# Designing a minibinder against a PqiC family protein

The target is a PqiC family protein from Asaia, and the sequence used may be one domain of it: MKILLSLRSHRAMRRPVAVAALSLLAMTGLSACGSDPTLYSIAPVPGVAQQGGPVVVEVRTPVVTASLDRDEIVRQDKDYKLGIAKGNAWSEGIGDMIGRVLTQDLAQRLPGTTVFAQNDAVSTKPLAFVELTVTAFNADQQGNASLVGSLSVHGEKSGIGPNLTIPVQLQTHLENKQANTLVAGLSTLTGQLADLAAQKIRALPVLPVLPATP

The site consists of two strands, the loop joining them, and a stretch rich in proline and leucine near the target's C-terminus. The binder has 67 residues and faces this site with two helices.

Starting binder: SMEEVIETMMEVMKMIPETMQKIMEKMEENQGGDGELEQEIEYLMEFLKDLMEQLMELMEMLKELMQ

Structure prediction before any mutation:
């Protein structure tokens, strides 16, 4: 009677299926062990719009210090420590993010001017450049948002003279320690940086365009 | 055209004294030897040089068109 042996065969096949199913559940459990962070990006903040200066401007990708060049949102702590805002991260590299938003903020402040980021697919030759080095882009020990670095604004055709590089130290009060409040504060400071850059661009002298040679 | 050359020449001729005035104003502000103002003055002097070179080029263009 071979019918009783088939019942044992069904029981033997259930053990390897049960082991495989348990292994799959263990793998899915391990994959869910950590939660994904909330992703943030700064946003454009409008400022005073006024025409002036060279009409084609390139914003070069900001140079960011290594301590800031990470996915995690960094906070300055006491005693020379840096803290990480757990559960929160930047949506992109800080340099690319600041460069993109600064480009948008600057374009809004310079009506009639073409403003583009470095690496945009633009064939138009720049007449002026905006360069930024960032050494702080975080909450400071006093709980303020802080943007520290240096800003350089220069033209191309007058490029024999020295670059006008100025120190940047911008701060704004934060109402609380939440990540969204910090990101809003940093967006405001990026807008203030754009105000300064726009002022410097408007102050650049512009050479007349010579007529075509006959 | 000759009209374009003359119009551009008049613009450059207006900008030269305006640039010189800006340089003089920056020099007066620079009583304490401010490094940022010194860099601005140097930049404006180079721009003034570029304007004078443009004026010379425009005069050559006008001379050729008048023949």
């Amino acid at each position: 009677m071979k019918i009783l042996l088939s019942l044992r065969s069904h029981r033997a096949m259930r053990r390897p299926v049960a082991v495989a199913a348990l292994s799959l559940l263990a793998m899915t459990g391990l994959s869910a062990c950590g939660s994904d962070p909330t992703l943030y990006s700064i946003a454009p903040v409008p400022g005073v719009a006024q025409q002036g200066g060279p009409v084609v401007v390139e914003v070069r990708t900001p140079v960011v210090t290594a301590s800031l060049d990470r996915d995690e949102i960094v906070r300055q702590d006491k005693d020379y420590k840096l803290g990480i805002a757990k559960g929160n991260a930047w949506s992109e590299g800080i340099g690319d993010m600041i460069g993109r938003v600064l480009t948008q903020d600057l374009a809004q402040r310079l009506p009639g001017t073409t403003v583009f980021a470095q690496n945009d697919a633009v064939s138009t030759k720049p007449l002026a450049f905006v360069e930024l080095t960032v050494t702080a882009f975080n909450a400071d020990q006093q709980g303020n948002a802080s943007l520290v670095g240096s800003l350089s604004v220069h033209g191309e055709k007058s490029g024999i003279g020295p670059n006008l590089t100025i120190p940047v130290q911008l701060q704004t009060h934060l109402e609380n320690k939440q990540a969204n409040t910090l990101v809003a504060g940093l967006s405001t400071l990026t807008g203030q940086l754009a105000d300064l850059a726009a002022q410097k661009i408007r102050a650049l002298p512009v050479l007349p365009v010579l007529p075509a040679t006959p | 055209s000759m009209e374009e050359v003359i119009e551009t020449m008049m613009e450059v001729m207006k900008m030269i004294p305006e640039t010189m005035q800006k340089i003089m104003e920056k020099m007066e502000e620079n009583q304490g030897g401010d490094g940022e103002l010194e860099q601005e003055i140097e930049y404006l002097m180079e721009f003034l040089k570029d304007l004078m070179e443009q004026l010379m080029e425009l005069m050559e263009m006008l001379k050729e068109l008048m023949q």

Structures and outcomes here are computed rather than measured, with each mutation's effect inferred from how the predicted interface scores. Each trial mutates the best design so far, called the parent, and is compared with it. Residues numbered up to 67 belong to the binder, and those above 150 belong to the target.

1. Problem: What happens when helix 2 receives Glu46→Trp and Gln54→Arg? Solution: Predicted affinity rises, and both mutations are carried forward. Glu46 lies against target Ile160, whereas Trp46 rests on Gly161 and Pro162, a loop surface that plausibly suits a broad, flat ring. Arg54 does what the glutamine does, touching Leu207 and Leu210 and hydrogen bonding to the backbone of Pro208. The contacts change more at position 46, but the gain belongs to the pair.

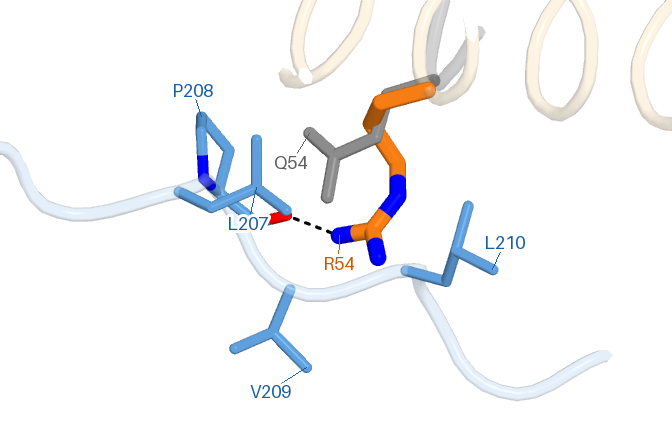
Gln54→Arg, with the old side chain in gray, the new one in orange, and target Leu207, Pro208, Val209 and Leu210 in blue. In every panel, a dashed line is a polar contact in that particular model; the text goes by what most predictions agree on, which may be fewer bonds.

2. Problem: How does the design fare with Val12→Thr and Met15→Gln in helix 1, plus Met61→Leu in helix 2? Solution: It scores below the parent, which stays. Val12 and Met15 both lie against target Pro208. Thr12 only grazes that ring, and Gln15 instead hydrogen bonds to the backbone of Val206. Leu61 just reaches Pro211 and Thr213, where methionine sits against Pro211. Thinner nonpolar cover on the prolines may be the cost, though no single mutation can be blamed.

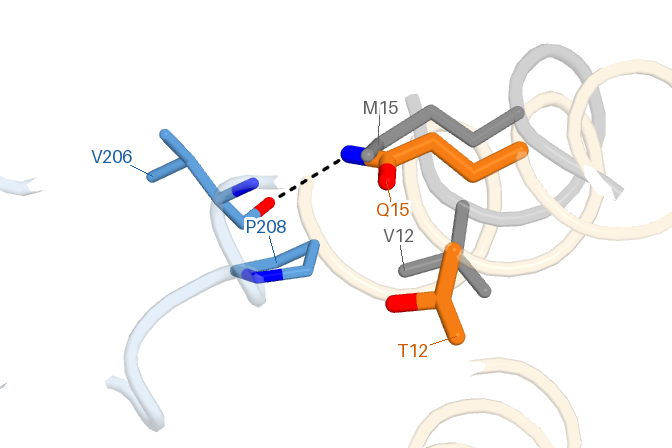
Met15→Gln and Val12→Thr beside target Val206 and Pro208.

3. Problem: What if Val12→Thr and Met61→Leu are combined with Gln21→Met in helix 1? Solution: This set is expected to help, and it becomes the parent. Thr12 again grazes target Pro208, Leu61 settles against Thr213, and position 21 has no lasting target contact with either side chain. Elsewhere, hydrogen bonds appear from binder Gln39 to the Thr165 backbone and from binder Lys49 to Ser158. The contrast with trial 2 points to keeping Met15, gaining Met21, or both.

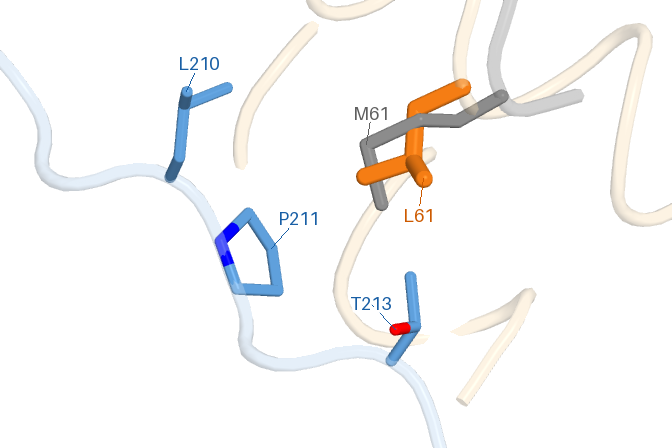
Met61→Leu beside target Leu210, Pro211 and Thr213.

4. Problem: What follows from Thr8→Val in helix 1 and Trp46→Gln in helix 2? Solution: Predicted affinity falls sharply, so neither is kept. Position 8 touches target Pro211 either way. Trp46 covers Ile160, Gly161 and Pro162 in this parent, but glutamine reaches only Ile160. The Gln39 and Lys49 hydrogen bonds disappear, as does binder Tyr43's contact with His154, although Gln39 now touches Pro162 and Asp50 gains a salt bridge to Lys157. Losing the large ring is the likelier cause, but it is not tested alone.

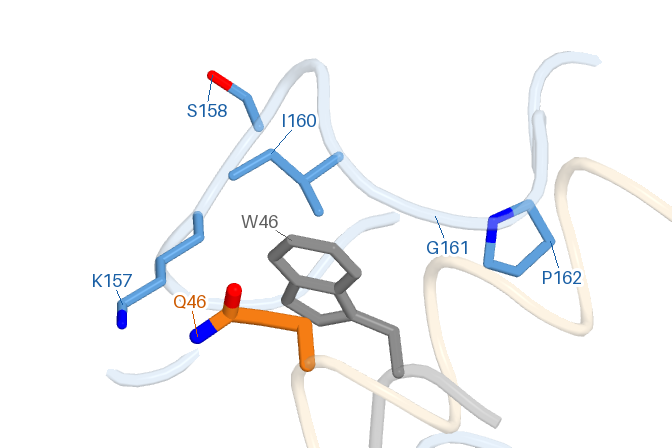
Trp46→Gln with target Lys157, Ser158, Ile160, Gly161 and Pro162.

5. Problem: How does helix 2 respond to Asp50→Leu, Glu53→Asp and Arg54→Gly? Solution: The variant scores far below the parent and is dropped. It cannot be placed reliably on the target, so only the old contacts offer clues. Asp50 hydrogen bonds to the backbone and side chain of target Ser158, which a leucine side chain cannot do, while Glu53 merely brushes that serine. Glycine removes Arg54's reach to Leu207, Pro208 and Leu210, and it also tends to destabilize helices. Any of these changes could contribute.

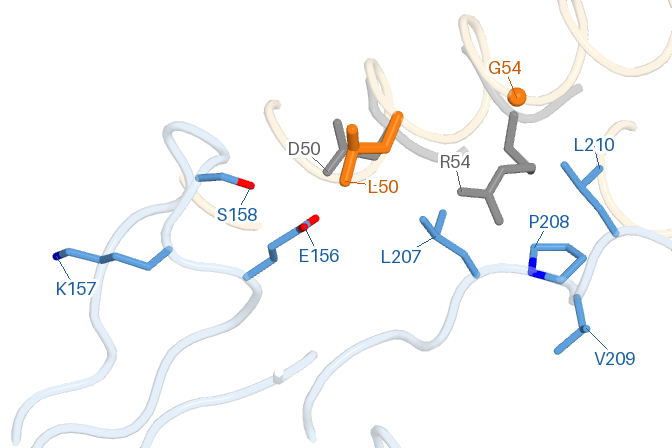
Asp50→Leu and Arg54→Gly with target Glu156 to Ser158 and Leu207 to Leu210.

6. Problem: What is the effect of Glu4→Leu in helix 1 together with Glu57→Leu in helix 2? Solution: The pair is expected to hurt badly, and the parent stands. Glu4 lies against target Pro211 and Glu57 against Leu210, but the variant yields no dependable complex. Leucine might seem a natural partner for such nonpolar residues, so the contacts do not explain the result.

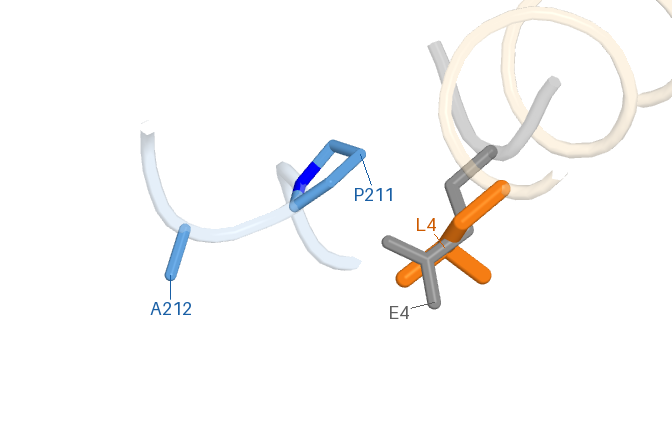
Glu4→Leu near target Pro211 and Ala212.

7. Problem: Where do Glu40→Asp and Tyr43→Leu, both in helix 2, leave the design? Solution: It scores far below the parent and is set aside. Tyr43 spans both parts of the site, touching target His154, Pro162, Leu164, Leu204 and Pro205 and hydrogen bonding to the Gly155 backbone. Leucine keeps only Leu204 and Pro205, and Asp40 loses a faint contact with Leu164. Binder Lys49 and Asp50 also let go of Ser158, while Glu53 gains a salt bridge to Lys157. The tyrosine's ring and hydroxyl are probably the greater loss.

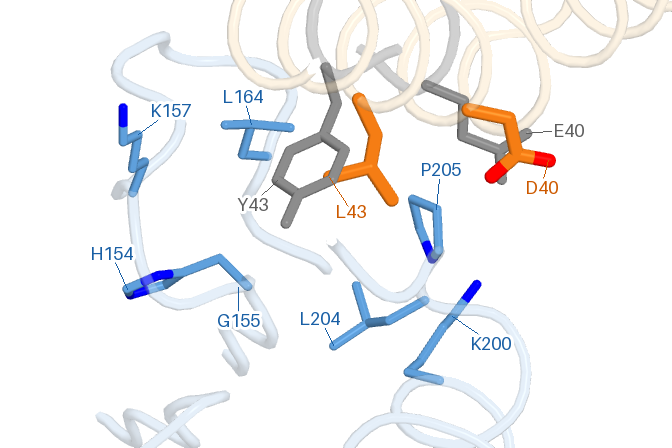
Tyr43→Leu and Glu40→Asp among target residues including His154, Gly155, Leu164, Leu204 and Pro205.

8. Problem: What does Leu58→Ala in helix 2 do by itself? Solution: Predicted affinity falls, so leucine stays. Leu58 sits against target Leu210, which the short alanine hardly reaches. Binder Thr8 shifts from Pro211 to Pro208 and Leu210 and hydrogen bonds to the Val209 backbone. That rearrangement apparently does not make up for the lost fit between the two leucines.

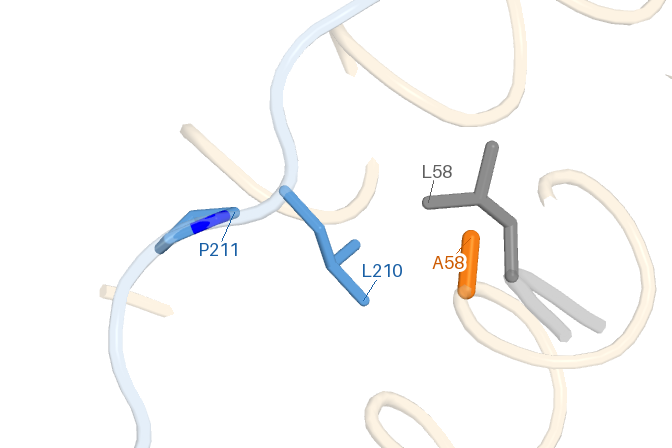
Leu58→Ala beside target Leu210 and Pro211.

9. Problem: How do Arg54→Met and Leu65→Ile in helix 2 change the prediction? Solution: There is a large fall in predicted affinity, and both are discarded. The variant has no trustworthy placement. In the parent, Leu65 makes no consistent target contact, whereas Arg54 lies along Leu207 and Leu210 and bonds to the Pro208 backbone. Glutamine and arginine side chains can donate that hydrogen bond, but methionine and glycine cannot. This suggests a need for a donor, although position 54 never changes alone in these comparisons.

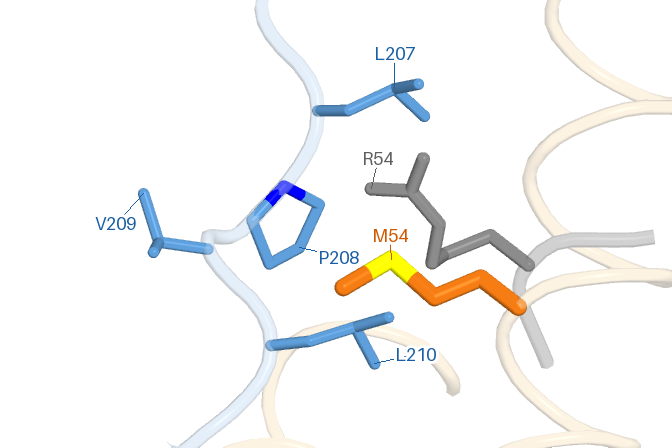
Arg54→Met with target Leu207, Pro208, Val209 and Leu210.

10. Problem: What comes of the single mutation Phe47→Ile in helix 2? Solution: It scores far below the parent and is not kept. Phe47 lies across target Pro205, Val206 and Leu207, while the isoleucine variant finds no convincing position on the target. Nonpolar character alone seems insufficient, perhaps because a shorter, branched side chain cannot cover this stretch as a flat ring does.

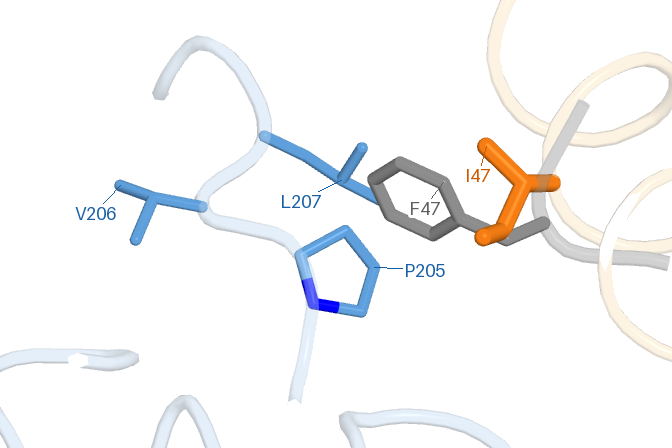
Phe47→Ile beside target Pro205, Val206 and Leu207.

11. Problem: Does Gln39→Tyr in helix 2 help or hurt? Solution: It is expected to hurt greatly, and glutamine remains. Gln39 hydrogen bonds to the backbone of target Thr165. Tyrosine bonds instead to the backbones of Val153 and Leu164 and touches Asn163 and Leu164. Binder Glu53 gains a salt bridge to Lys157, but Tyr43 loses Pro162 and Lys49 loses Ser158. The bulkier residue may win its local contacts by disturbing the fit farther along the helix.

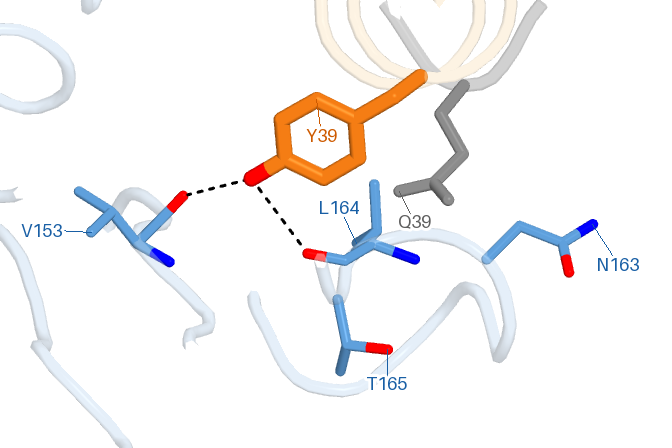
Gln39→Tyr with target Val153, Asn163, Leu164 and Thr165.

12. Problem: What happens with Glu36→Met and Phe47→His in helix 2? Solution: Predicted affinity drops steeply, leaving the parent in place. No reliable complex emerges. Methionine cannot form Glu36's salt bridge with target Lys200, and histidine offers Pro205, Val206 and Leu207 a smaller, more polar ring. The result agrees with a preference for phenylalanine at 47, but the lost charge may matter too.

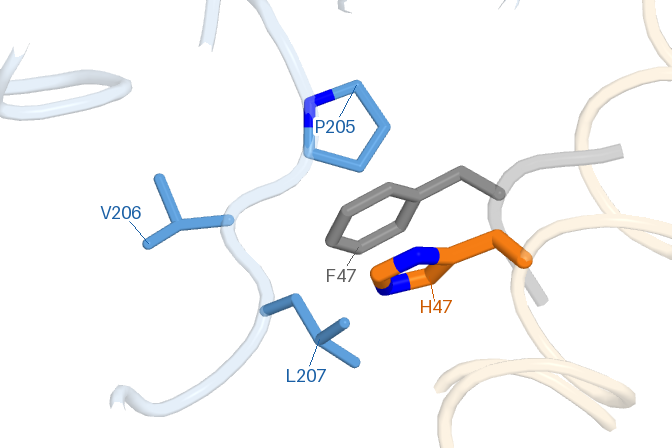
Phe47→His beside target Pro205, Val206 and Leu207.

13. Problem: What does Leu61→Met, a return to the starting residue in helix 2, do alone? Solution: The variant scores about level with the parent, which keeps its leucine. Leu61 touches target Thr213 and Met61 touches Pro211, and the two arrangements appear interchangeable. Met61→Leu is therefore unlikely to account for the gain in trial 3.

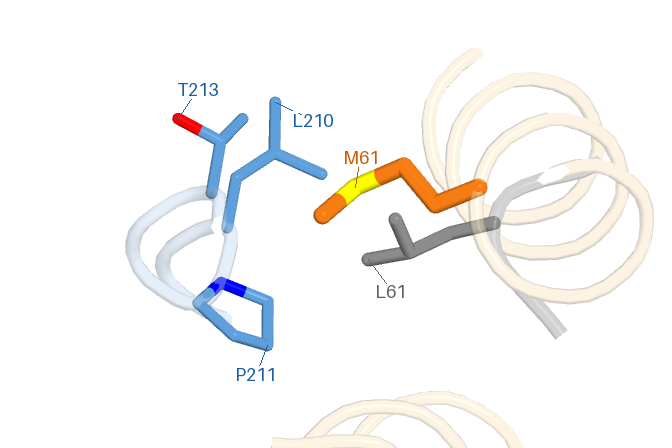
Leu61→Met near target Leu210, Pro211 and Thr213.

14. Problem: How does the charge reversal Glu42→Arg in helix 2 fare? Solution: It scores above the parent and is carried forward. Glu42 rests against target Pro162, while arginine only skims it, so direct contacts do not explain the gain. One possibility is that a positive charge eases repulsion within this very acidic binder.

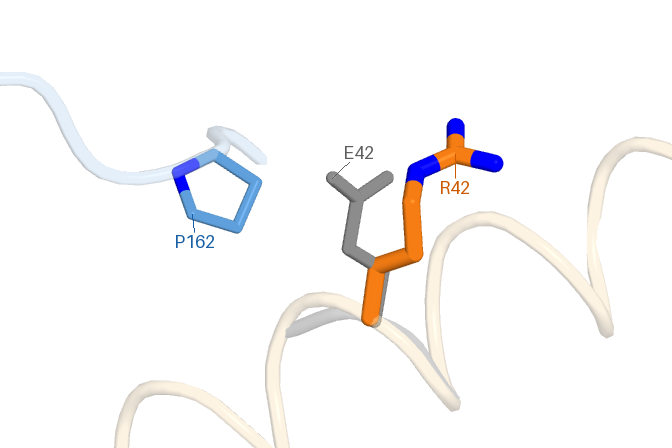
Glu42→Arg beside target Pro162.

15. Problem: What results from restoring starting residues with Thr12→Val in helix 1 and Arg42→Glu and Leu61→Met in helix 2? Solution: Predicted affinity falls, and the parent is retained. Val12 and Glu42 regain fuller contact with target Pro208 and Pro162, respectively, and position 61 moves from Thr213 to Pro211. Closer contact thus fails to account for the outcome. Given trials 13 and 14, losing Arg42 is a plausible cause, with the role of position 12 unresolved.

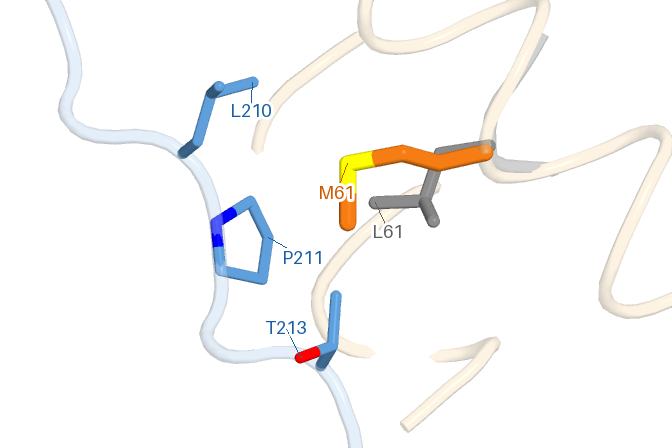
Leu61→Met with target Leu210, Pro211 and Thr213.

16. Problem: What do Val5→Trp in helix 1 and Arg42→Tyr and Lys49→Arg in helix 2 do together? Solution: They are expected to hurt severely, and none is kept. In the parent, Val5 touches target Pro211, Arg42 skims Pro162 and Lys49 hydrogen bonds to Ser158. The variant's placement is too uncertain to show new contacts. Tryptophan could crowd Pro211, but its effect cannot be separated from the other two.

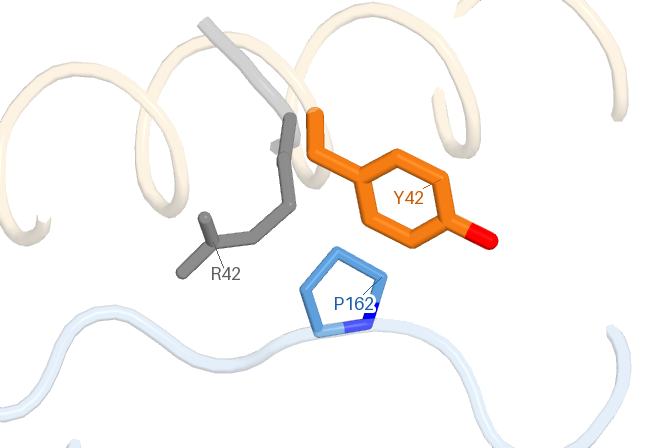
Arg42→Tyr near target Pro162, with the variant laid onto the parent's pose.

The best design overall comes from trial 14. It carries Val12→Thr, Gln21→Met, Glu42→Arg, Glu46→Trp, Gln54→Arg and Met61→Leu, scores far above the starting binder, and has a confidently predicted interface.

Final binder: SMEEVIETMMETMKMIPETMMKIMEKMEENQGGDGELEQEIRYLMWFLKDLMERLMELMELLKELMQ

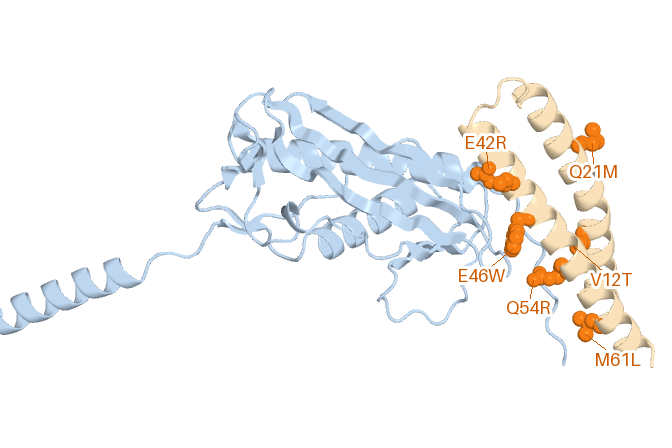
The whole final complex, with the target in pale blue, the binder in pale orange, and side chains that differ from the start as orange spheres.

Against this target, the predictions favor an aromatic center on helix 2. Tyr43 bridges the strands and the C-terminal stretch, Trp46 covers the loop around Ile160 to Pro162, and Phe47 lies across Pro205 to Leu207. Every variant that replaces one of these rings scores far lower, though only Phe47 is tested alone.

Around that center, they favor hydrogen bonding side chains: Gln39 for the Thr165 backbone, Lys49 and Asp50 for Ser158, and a long donor such as Arg54 for the Pro208 backbone. Glu36 adds a salt bridge to Lys200. Nonpolar cover completes the modelled interface, with Leu51 on Leu207, Leu58 on Leu210, and helix 1, including Met15, along Pro208 and Pro211. Position 61 accepts leucine or methionine, and position 42 does better with arginine than with glutamate despite little contact.

The predictions argue against shrinking the aromatic residues or Leu58, and against tyrosine at 39. With less certainty, because the mutations come in groups, they also argue against removing the hydrogen bonding groups at 50 and 54 or replacing both Glu4 and Glu57 with leucine.